# Mutating a nanobody against the acidic face of CyaY

A surface that mixes carboxylates with hydrophobic side chains poses a chemical problem: a binder must cover the nonpolar groups without stranding charges away from water. The iron donor protein CyaY from a Rickettsiales bacterium presents such a surface across a helix, a loop and the adjoining strands. All complexes described here are models, and every binding outcome is a prediction drawn from them.

Target sequence: MSSNFLDLANKTLNEIVILLSEFDDEKFEIDFIDNNLNIEFDNGKLFIISIHEPTSQLWLSSPISGAHHFHQVLKDDLSSWQSTRNKEINLFNIIKTEIKKEINEP

Starting nanobody: DVQLVESGGGLVHPGGSLRLSCAASGRTSSISRMGWFRQAPGKDREFVAAILMRRDFTYYADSVQGRFTISRDNDKNSVYLQMNSLKPEDTAVYYCAATTGSSLGVGVRYFDYWGRGTQVTVSS

Here is the predicted structure of the unmutated complex.
């Protein structure tokens, strides 16, 4: 029973939605379809953040950097989602950086 | 058209609770999300909470996370805001809002329909 994971994952998606509200959102739309948080830009580029219950991970599909899998490294730290493949990559930081970069594309 | 009517506002002491209600009427089948905003005197209207009407996905402003809970009726287009552990800074006019758009954006520009508001005052 991974109810603790689902609770933390949902709170993390909440925080991502609020984080994204700080950007100029006339260039992208956020929706939630089939348990995926989708961020779609006017040029058709699509970021997808998915809850992957079998591995207790959050997955990111980025049009800039590709696929990322995140696991929580500190059980009591809501913001501790770290890439399973690169310890330098944190979920919130990569979303913030890449969305900001996409907003600023000419 | 959609019409939204809020109720449940009032005066309460710090630490108290209130439950706001919003009843939607009219062409409600196209509403994709409903939510709550608030406006304190001299400040801009700010996002409080929202709920998707087709599933139980909710999201909240950081200032109310863990204290407020948005919910909806299964059979009607009514939403509720349970406000616990109220603080003086929660004092504001609270507005019910609704949209037919698919965006989860929290700005006022994303919401098409607005109620007239209900006053919440938290004071000792």
């Amino acid at each position: 029973m991974s109810s603790n994971f689902l609770d933390l994952a949902n709170k993390t998606l909440n925080e991502i939605v609020i984080l994204l509200s700080e950007f100029d959102d006339e260039k992208f739309e956020i929706d939630f379809i089939d348990n995926n948080l989708n961020i779609e830009f006017d040029n058709g580029k699509l970021f997808i953040i998915s809850i992957h219950e079998p591995t207790s991970q959050l997955w990111l599909s980025s049009p800039i950097s590709g696929a990322h899998h995140f696991h929580q490294v500190l059980k009591d730290d809501l913001s501790s989602w770290q890439s399973t493949r690169n310890k330098e990559i944190n979920l919130f930081n990569i979303i913030k950086t890449e969305i900001k970069k996409e907003i600023n594309e000419p | 058209d959609v019409q939204l009517v809020e109720s449940g506002g009032g005066l309460v002491h710090p630490g108290g609770s209130l439950r706001l209600s919003c009843a939607a009427s009219g062409r409600t089948s196209s509403i994709s999300r409903m939510g709550w905003f608030r406006q304190a005197p001299g400040k801009d209207r700010e996002f409080v909470a929202a709920i998707l009407m087709r599933r139980d996905f909710t999201y909240y402003a950081d200032s109310v996370q863990g204290r407020f809970t948005i919910s909806r009726d299964n059979d009607k287009n009514s939403v509720y805001l349970q406000m616990n552990s109220l603080k003086p800074e929660d004092t504001a006019v609270y507005y019910c809002a609704a949209t037919t758009g698919s965006s989860l954006g929290v700005g006022v520009r994303y919401f098409d329909y607005w109620g007239r508001g209900t006053q919440v005052t938290v004071s000792s």

Numbering runs sequentially along each chain, without an antibody scheme. Mutations always refer to the binder, and each mutant is compared with the working design, the best so far. This is initially the starting nanobody, which has no reliably modeled binding mode.

## 1. R55N + Y59Q + Y110W

R55N + Y59Q + Y110W is predicted to be harmful. It puts amides in place of a cation and an aromatic ring in CDR2 and enlarges a ring in CDR3. Neither complex is modeled reliably, so contacts cannot explain the difference. The starting sequence stays.

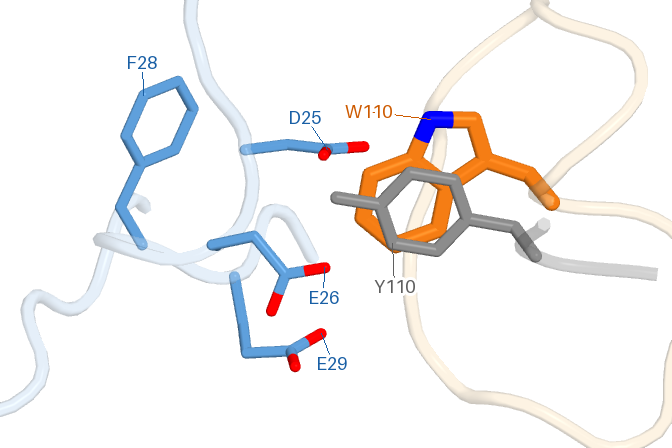
Y110W near target Asp25, Glu26, Phe28 and Glu29, with the old side chain gray, the new one orange and target residues blue. Here and below, any dashes link polar atoms that lie close in one sampled model; the discussion ignores those that don't recur across predictions.

## 2. S32Y + S103D

S32Y + S103D is predicted to be strongly beneficial and becomes the working design. A defined complex emerges, in which CDR1 Tyr32 hydrogen-bonds to target Asp31, while CDR3 Asp103 rests against target Glu29 and hydrogen-bonds to the Ile30 backbone. Both side chains outreach serine and may anchor the loops on this strand, though their contributions cannot be separated.

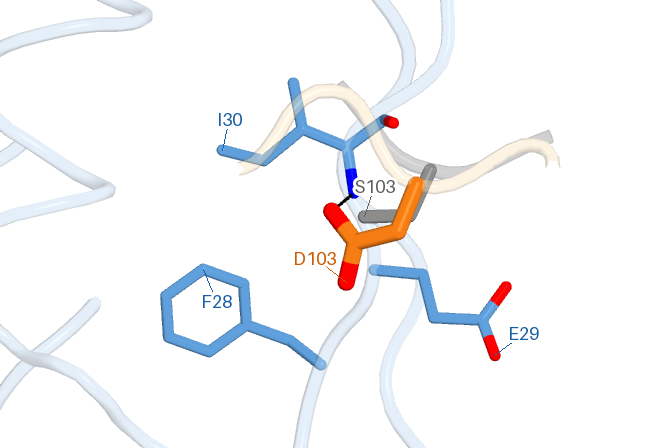
S103D beside target Phe28, Glu29 and Ile30.

## 3. L52F + Y110R

L52F + Y110R is predicted to be severely deleterious and is discarded. CDR2 Leu52 had lain against target Phe32, while Tyr110 only grazed target Asp24. The mutant has no dependable placement. A rigid ring may crowd the leucine's site, but the arginine could also be responsible.

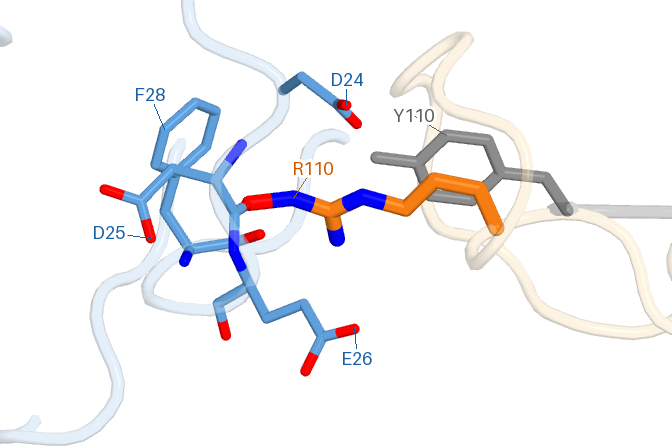
Y110R with target Asp24, Asp25, Glu26 and Phe28.

## 4. Y32V + D56T + S102D

For Y32V + D56T + S102D, the predicted effect is very harmful, and the mutant is dropped. Its docking becomes uncertain. Valine cannot reproduce the Tyr32 hydrogen bond to target Asp31, and an aspartate at 102 may repel that same carboxylate, which the serine had brushed. Asp56 had only marginal contact with target Phe32.

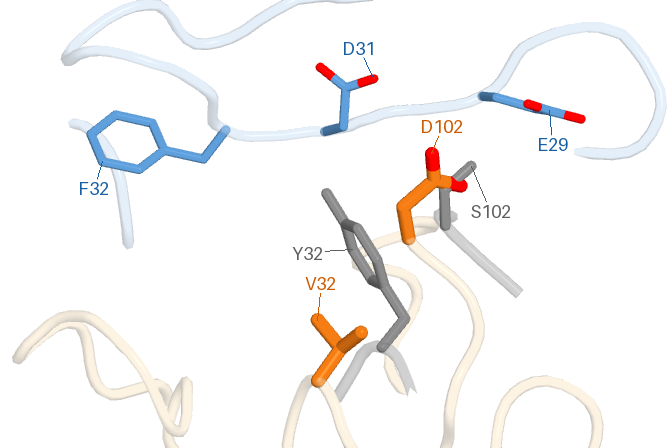
S102D and Y32V near target Glu29, Asp31 and Phe32.

## 5. S102R + D103N + G105R

S102R + D103N + G105R is predicted to be highly beneficial, and all three CDR3 mutations are carried forward. Arg102 turns a glancing contact into a salt bridge with target Asp31. Asn103 keeps the aspartate's contacts without placing negative charge beside target Glu29.

Where glycine merely skimmed target Ser21, Arg105 hydrogen-bonds to the target backbone at Phe23, Asp25 and Phe28 and lies against Phe28 and Ile30. Its guanidinium can donate to several carbonyls at once, which plausibly suits this acidic loop. Binder Tyr110 also gains a hydrogen bond to target Glu26, although Leu104 and Val106 lose their packing against target Val17 and Ser21, respectively.

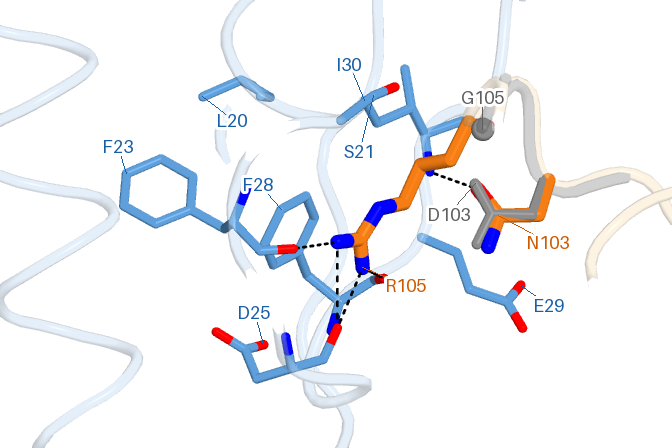
G105R and D103N among target Phe23, Asp25, Phe28, Glu29 and Ile30.

## 6. F57L + V106L

F57L + V106L is predicted to be markedly harmful and is not kept. CDR2 Phe57 had covered target Leu13, Val17 and Phe32, and the Val106 backbone had hydrogen-bonded to target Ser21. The mutant cannot be placed with confidence. Leucine may cover the hydrophobic patch less well than a ring, although added bulk at 106 could contribute.

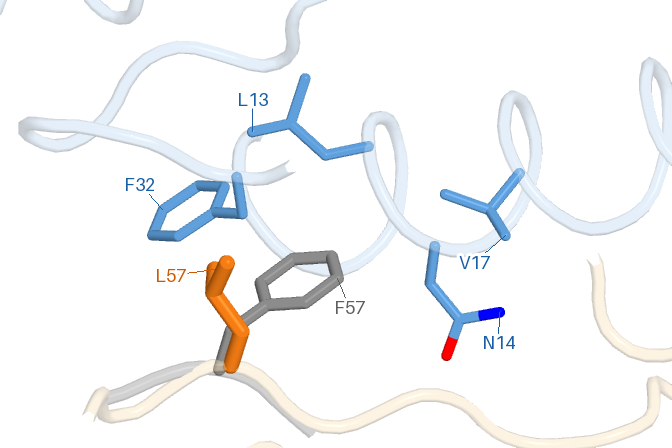
F57L, overlaid on the earlier design's pose, with target Leu13, Asn14, Val17 and Phe32.

## 7. R55W + L104I + R105W

Predicted to be strongly deleterious, R55W + L104I + R105W is set aside. It alters three contact points and leaves no credible binding mode. Arg55 had hydrogen-bonded to the target's Phe32 backbone and leaned on Ile33. Leu104 had lain along target Ile30 to Phe32, pairing backbone to backbone with Ile30. Isoleucine's branching may disturb that fit, and tryptophan cannot reproduce the hydrogen-bond network of Arg105.

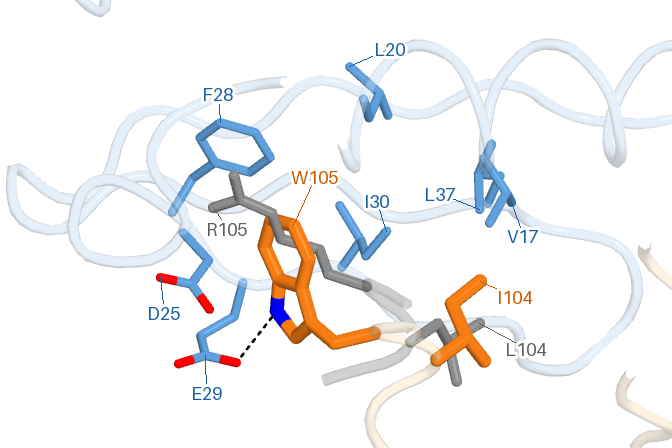
R105W and L104I near target Val17, Asp25, Phe28 and Ile30.

## 8. F57Y + L104M + R105M

F57Y + L104M + R105M is predicted to be harmful, so the working design stands. Tyr57 retains target Phe32 but loses Leu13 and Val17. Met104 keeps the backbone pairing and additionally reaches target Val17 and Leu37. Met105 contacts target Ser21, Phe28 and Ile30 but makes none of the arginine's hydrogen bonds, and the Tyr110 bond to target Glu26 disappears. The added nonpolar contact apparently fails to repay these losses.

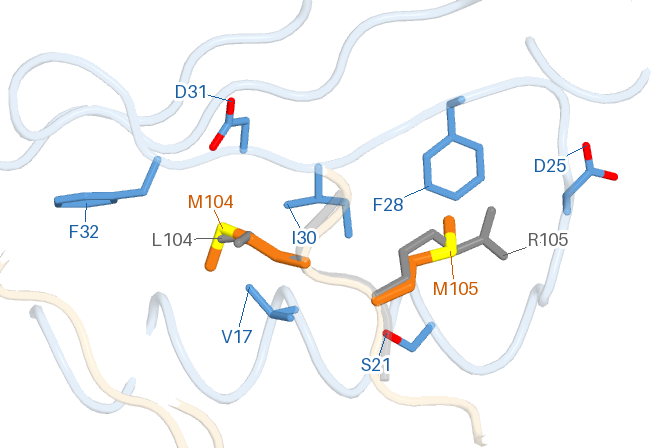
R105M and L104M against target Val17, Ser21, Phe28, Ile30 and Phe32.

## 9. D56G + Y59R + L104F

The prediction for D56G + Y59R + L104F is severely harmful, and it is discarded. No trustworthy complex remains. CDR2 Tyr59 had rested on Asn14 and Val17 of the target helix, where arginine may fit poorly. Phenylalanine may be too bulky for the strand contact at 104, while glycine at the peripheral position 56 could loosen CDR2.

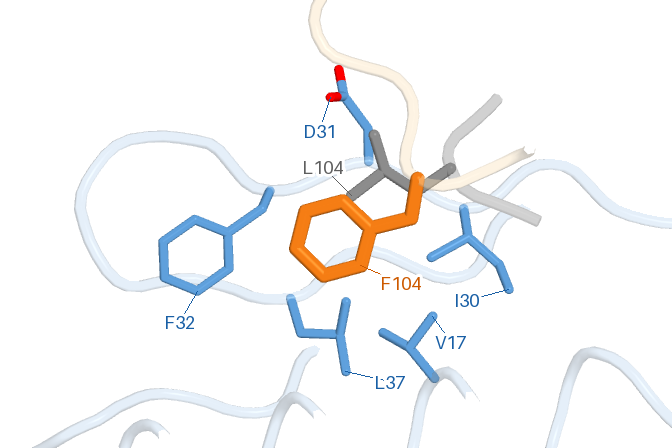
L104F beside target Val17, Ile30, Asp31, Phe32 and Leu37.

## 10. R33A + R55E + N103S

R33A + R55E + N103S is predicted to be very deleterious and is not adopted. The nanobody docks differently. Position 55 leaves target Phe32 and Ile33 for a salt bridge with Lys11, and Ser103 loses the asparagine's hold on target Glu29 and Ile30. CDR1 Ala33 grazes target Ile18, whereas the arginine had no stable partner. The new ion pair seems a poor exchange for the strand contacts.

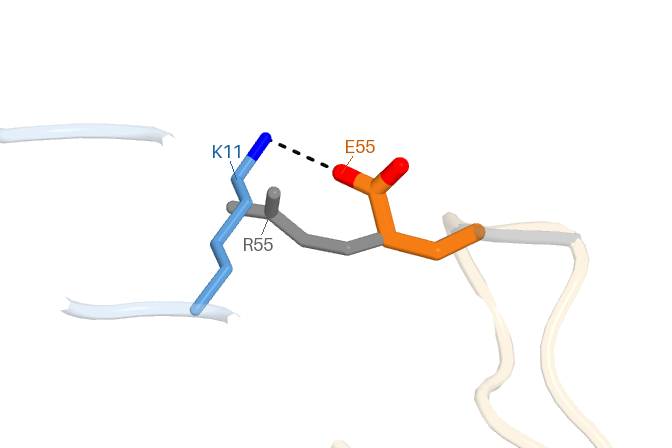
R55E near target Lys11, with the old binder overlaid on the new pose.

## 11. R55E + D56K + T99A

R55E + D56K + T99A is predicted to be helpful and becomes the working design. This time Glu55 stays by the strand, touching target Phe32 and Ile33 and hydrogen-bonding to the Asp34 backbone, despite that residue's like charge. Lys56, like the aspartate, only skims target Phe32, and CDR3 position 99 makes no lasting contact before or after. Leu104 regains target Val17, while Arg105 loses Ile30.

The contacts do not clearly explain the gain. Set beside the previous mutant, it shows that the effect of R55E cannot be read apart from its companions.

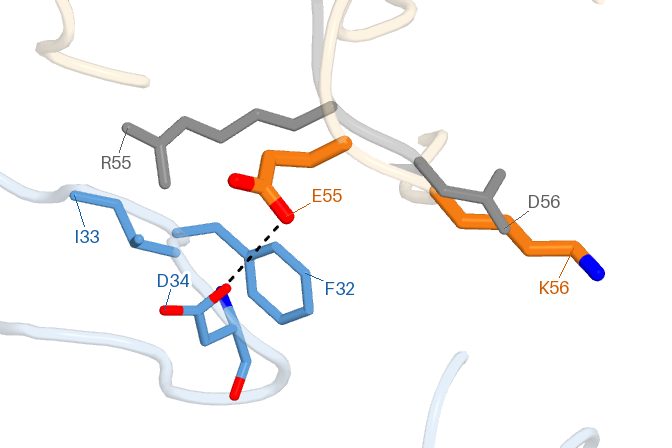
R55E and D56K beside target Phe32, Ile33 and Asp34.

## 12. K56M + R109Y + Y110H

K56M + R109Y + Y110H is predicted to be neutral and is not carried forward. Position 56 remains marginal. Tyr109 gives up the arginine's salt bridge to target Glu26, while His110 trades a faint touch on Glu26 for packing and a hydrogen bond with target Asp25. Arg105 shifts one backbone hydrogen bond from target Asp25 to Asp24. Gains and losses along this loop may roughly cancel.

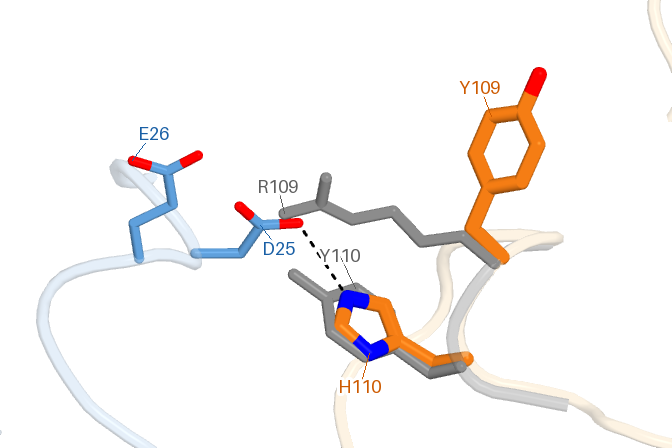
Y110H and R109Y near target Asp25 and Glu26.

## 13. F57L + L104G + R109Y

F57L + L104G + R109Y is predicted to be highly deleterious, and the working design is retained. The binding mode becomes uncertain. Glycine removes the side chain that spanned target Val17, Ile30 and Asp31, and leucine again replaces the ring on the hydrophobic patch. Since R109Y was tolerated in the preceding combination, these two changes are the likelier causes.

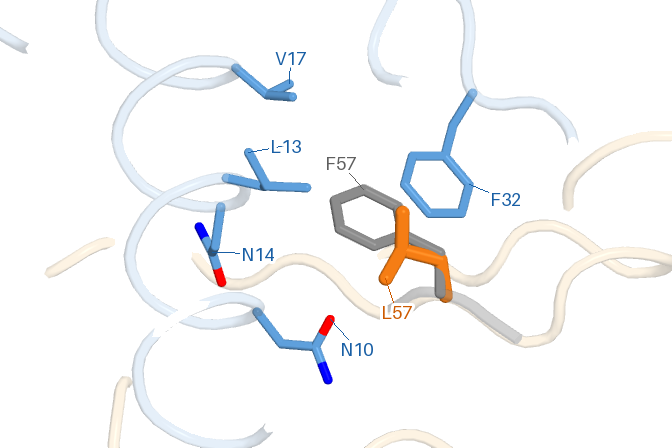
F57L, overlaid on the earlier design's pose, with target Asn10, Leu13, Asn14, Val17 and Phe32.

## 14. R102L + Y110R

For R102L + Y110R, the predicted result is strongly harmful, and it is dropped. The binder reorients. Position 102 leaves target Asp31 for Leu13, Asn14 and Phe32, while Arg110 forms a salt bridge and a backbone hydrogen bond with target Asp25. Each contact is chemically reasonable, but together they seem to accompany a poorer overall fit.

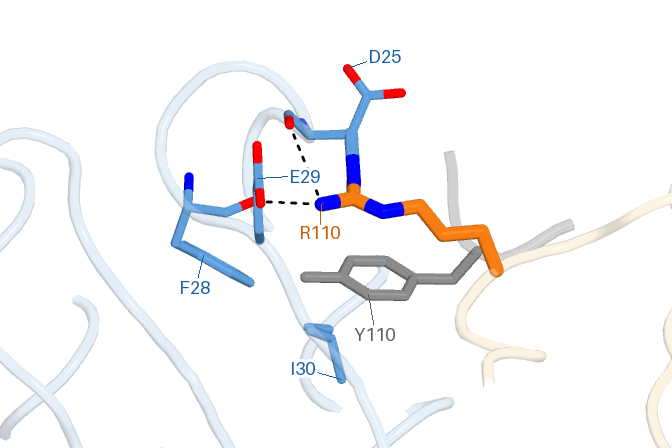
Y110R with target Asp25, Phe28, Glu29 and Ile30, the old binder overlaid on the new pose.

## 15. L52F + Y59F + R102V

L52F + Y59F + R102V is predicted to be severely deleterious and is discarded. The mutant lacks a convincing placement. It enlarges the residue against target Phe32, removes a hydroxyl from the ring on target Asn14 and Val17, and puts a short nonpolar group beside target Asp31. Valine suits that carboxylate poorly, but no mutation is isolated.

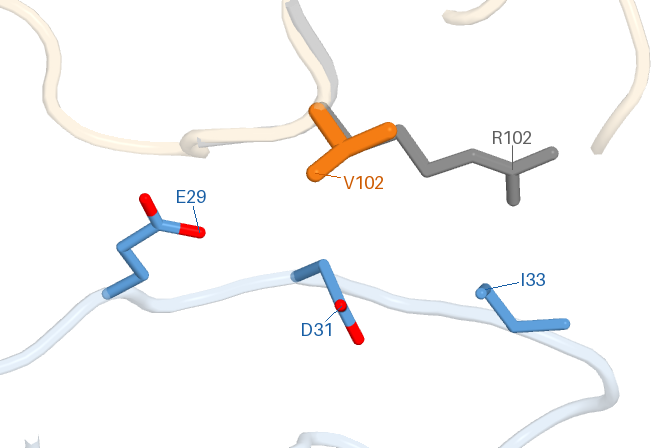
R102V near target Glu29, Asp31 and Ile33.

## 16. E55W + F57I + R105Y

E55W + F57I + R105Y is predicted to be very harmful and is not kept. The modeled docking again becomes unreliable. Tryptophan replaces the glutamate bonded to the target's Asp34 backbone, isoleucine offers the hydrophobic patch no flat face, and tyrosine cannot match arginine's several hydrogen-bond donors. Any of these could contribute.

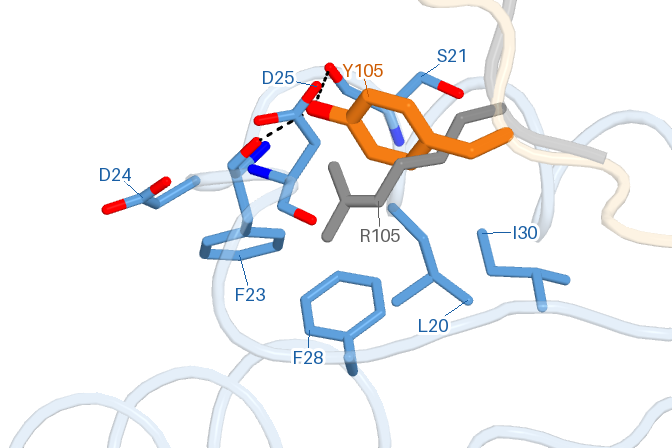
R105Y among target Ser21, Phe23, Asp25, Phe28 and Ile30.

## What the target asks of a binder

The best design is mutant 11, which carries S32Y, R55E, D56K, T99A, S102R, S103N and G105R. It has a confidently modeled interface and is predicted to bind far better than the start.

Final nanobody: DVQLVESGGGLVHPGGSLRLSCAASGRTSSIYRMGWFRQAPGKDREFVAAILMREKFTYYADSVQGRFTISRDNDKNSVYLQMNSLKPEDTAVYYCAAATGRNLRVGVRYFDYWGRGTQVTVSS

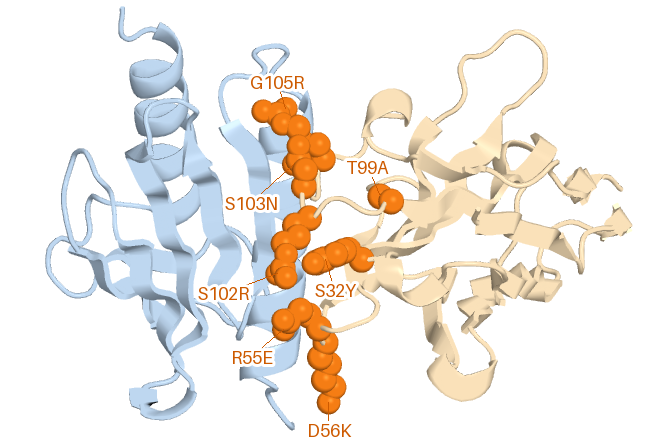
The final complex, with the target pale blue, the binder pale orange and side chains that differ from the start as orange spheres.

The predictions favor a CDR3 that follows the target's strand from Glu29 to Asp31, with arginine at 102, a polar side chain such as asparagine at 103, and leucine at 104 pairing through its backbone with target Ile30. They also favor arginine at 105, donating hydrogen bonds to the backbone of the acidic loop. Binder Arg109 adds a salt bridge to target Glu26, though positions 109 and 110 tolerate some joint change. Tyr32 arrived with the first defined complex but is not among the main final contacts.

In CDR2, the models favor Leu52, Phe57 and Tyr59 over the patch formed by target Leu13, Val17 and Phe32, with a hydrogen-bonding side chain at 55. The binder's framework extends the interface along the helix, where Phe47 meets target Ile18, and Tyr60 and Gln65 hydrogen-bond to target Asn14.

The predictions argue against losing the cation at 102 or 105, replacing Phe57 or Leu104, enlarging Leu52, and accepting a new salt bridge at the cost of the established orientation. Because every mutant combines several changes, these preferences remain inferences from recurring patterns.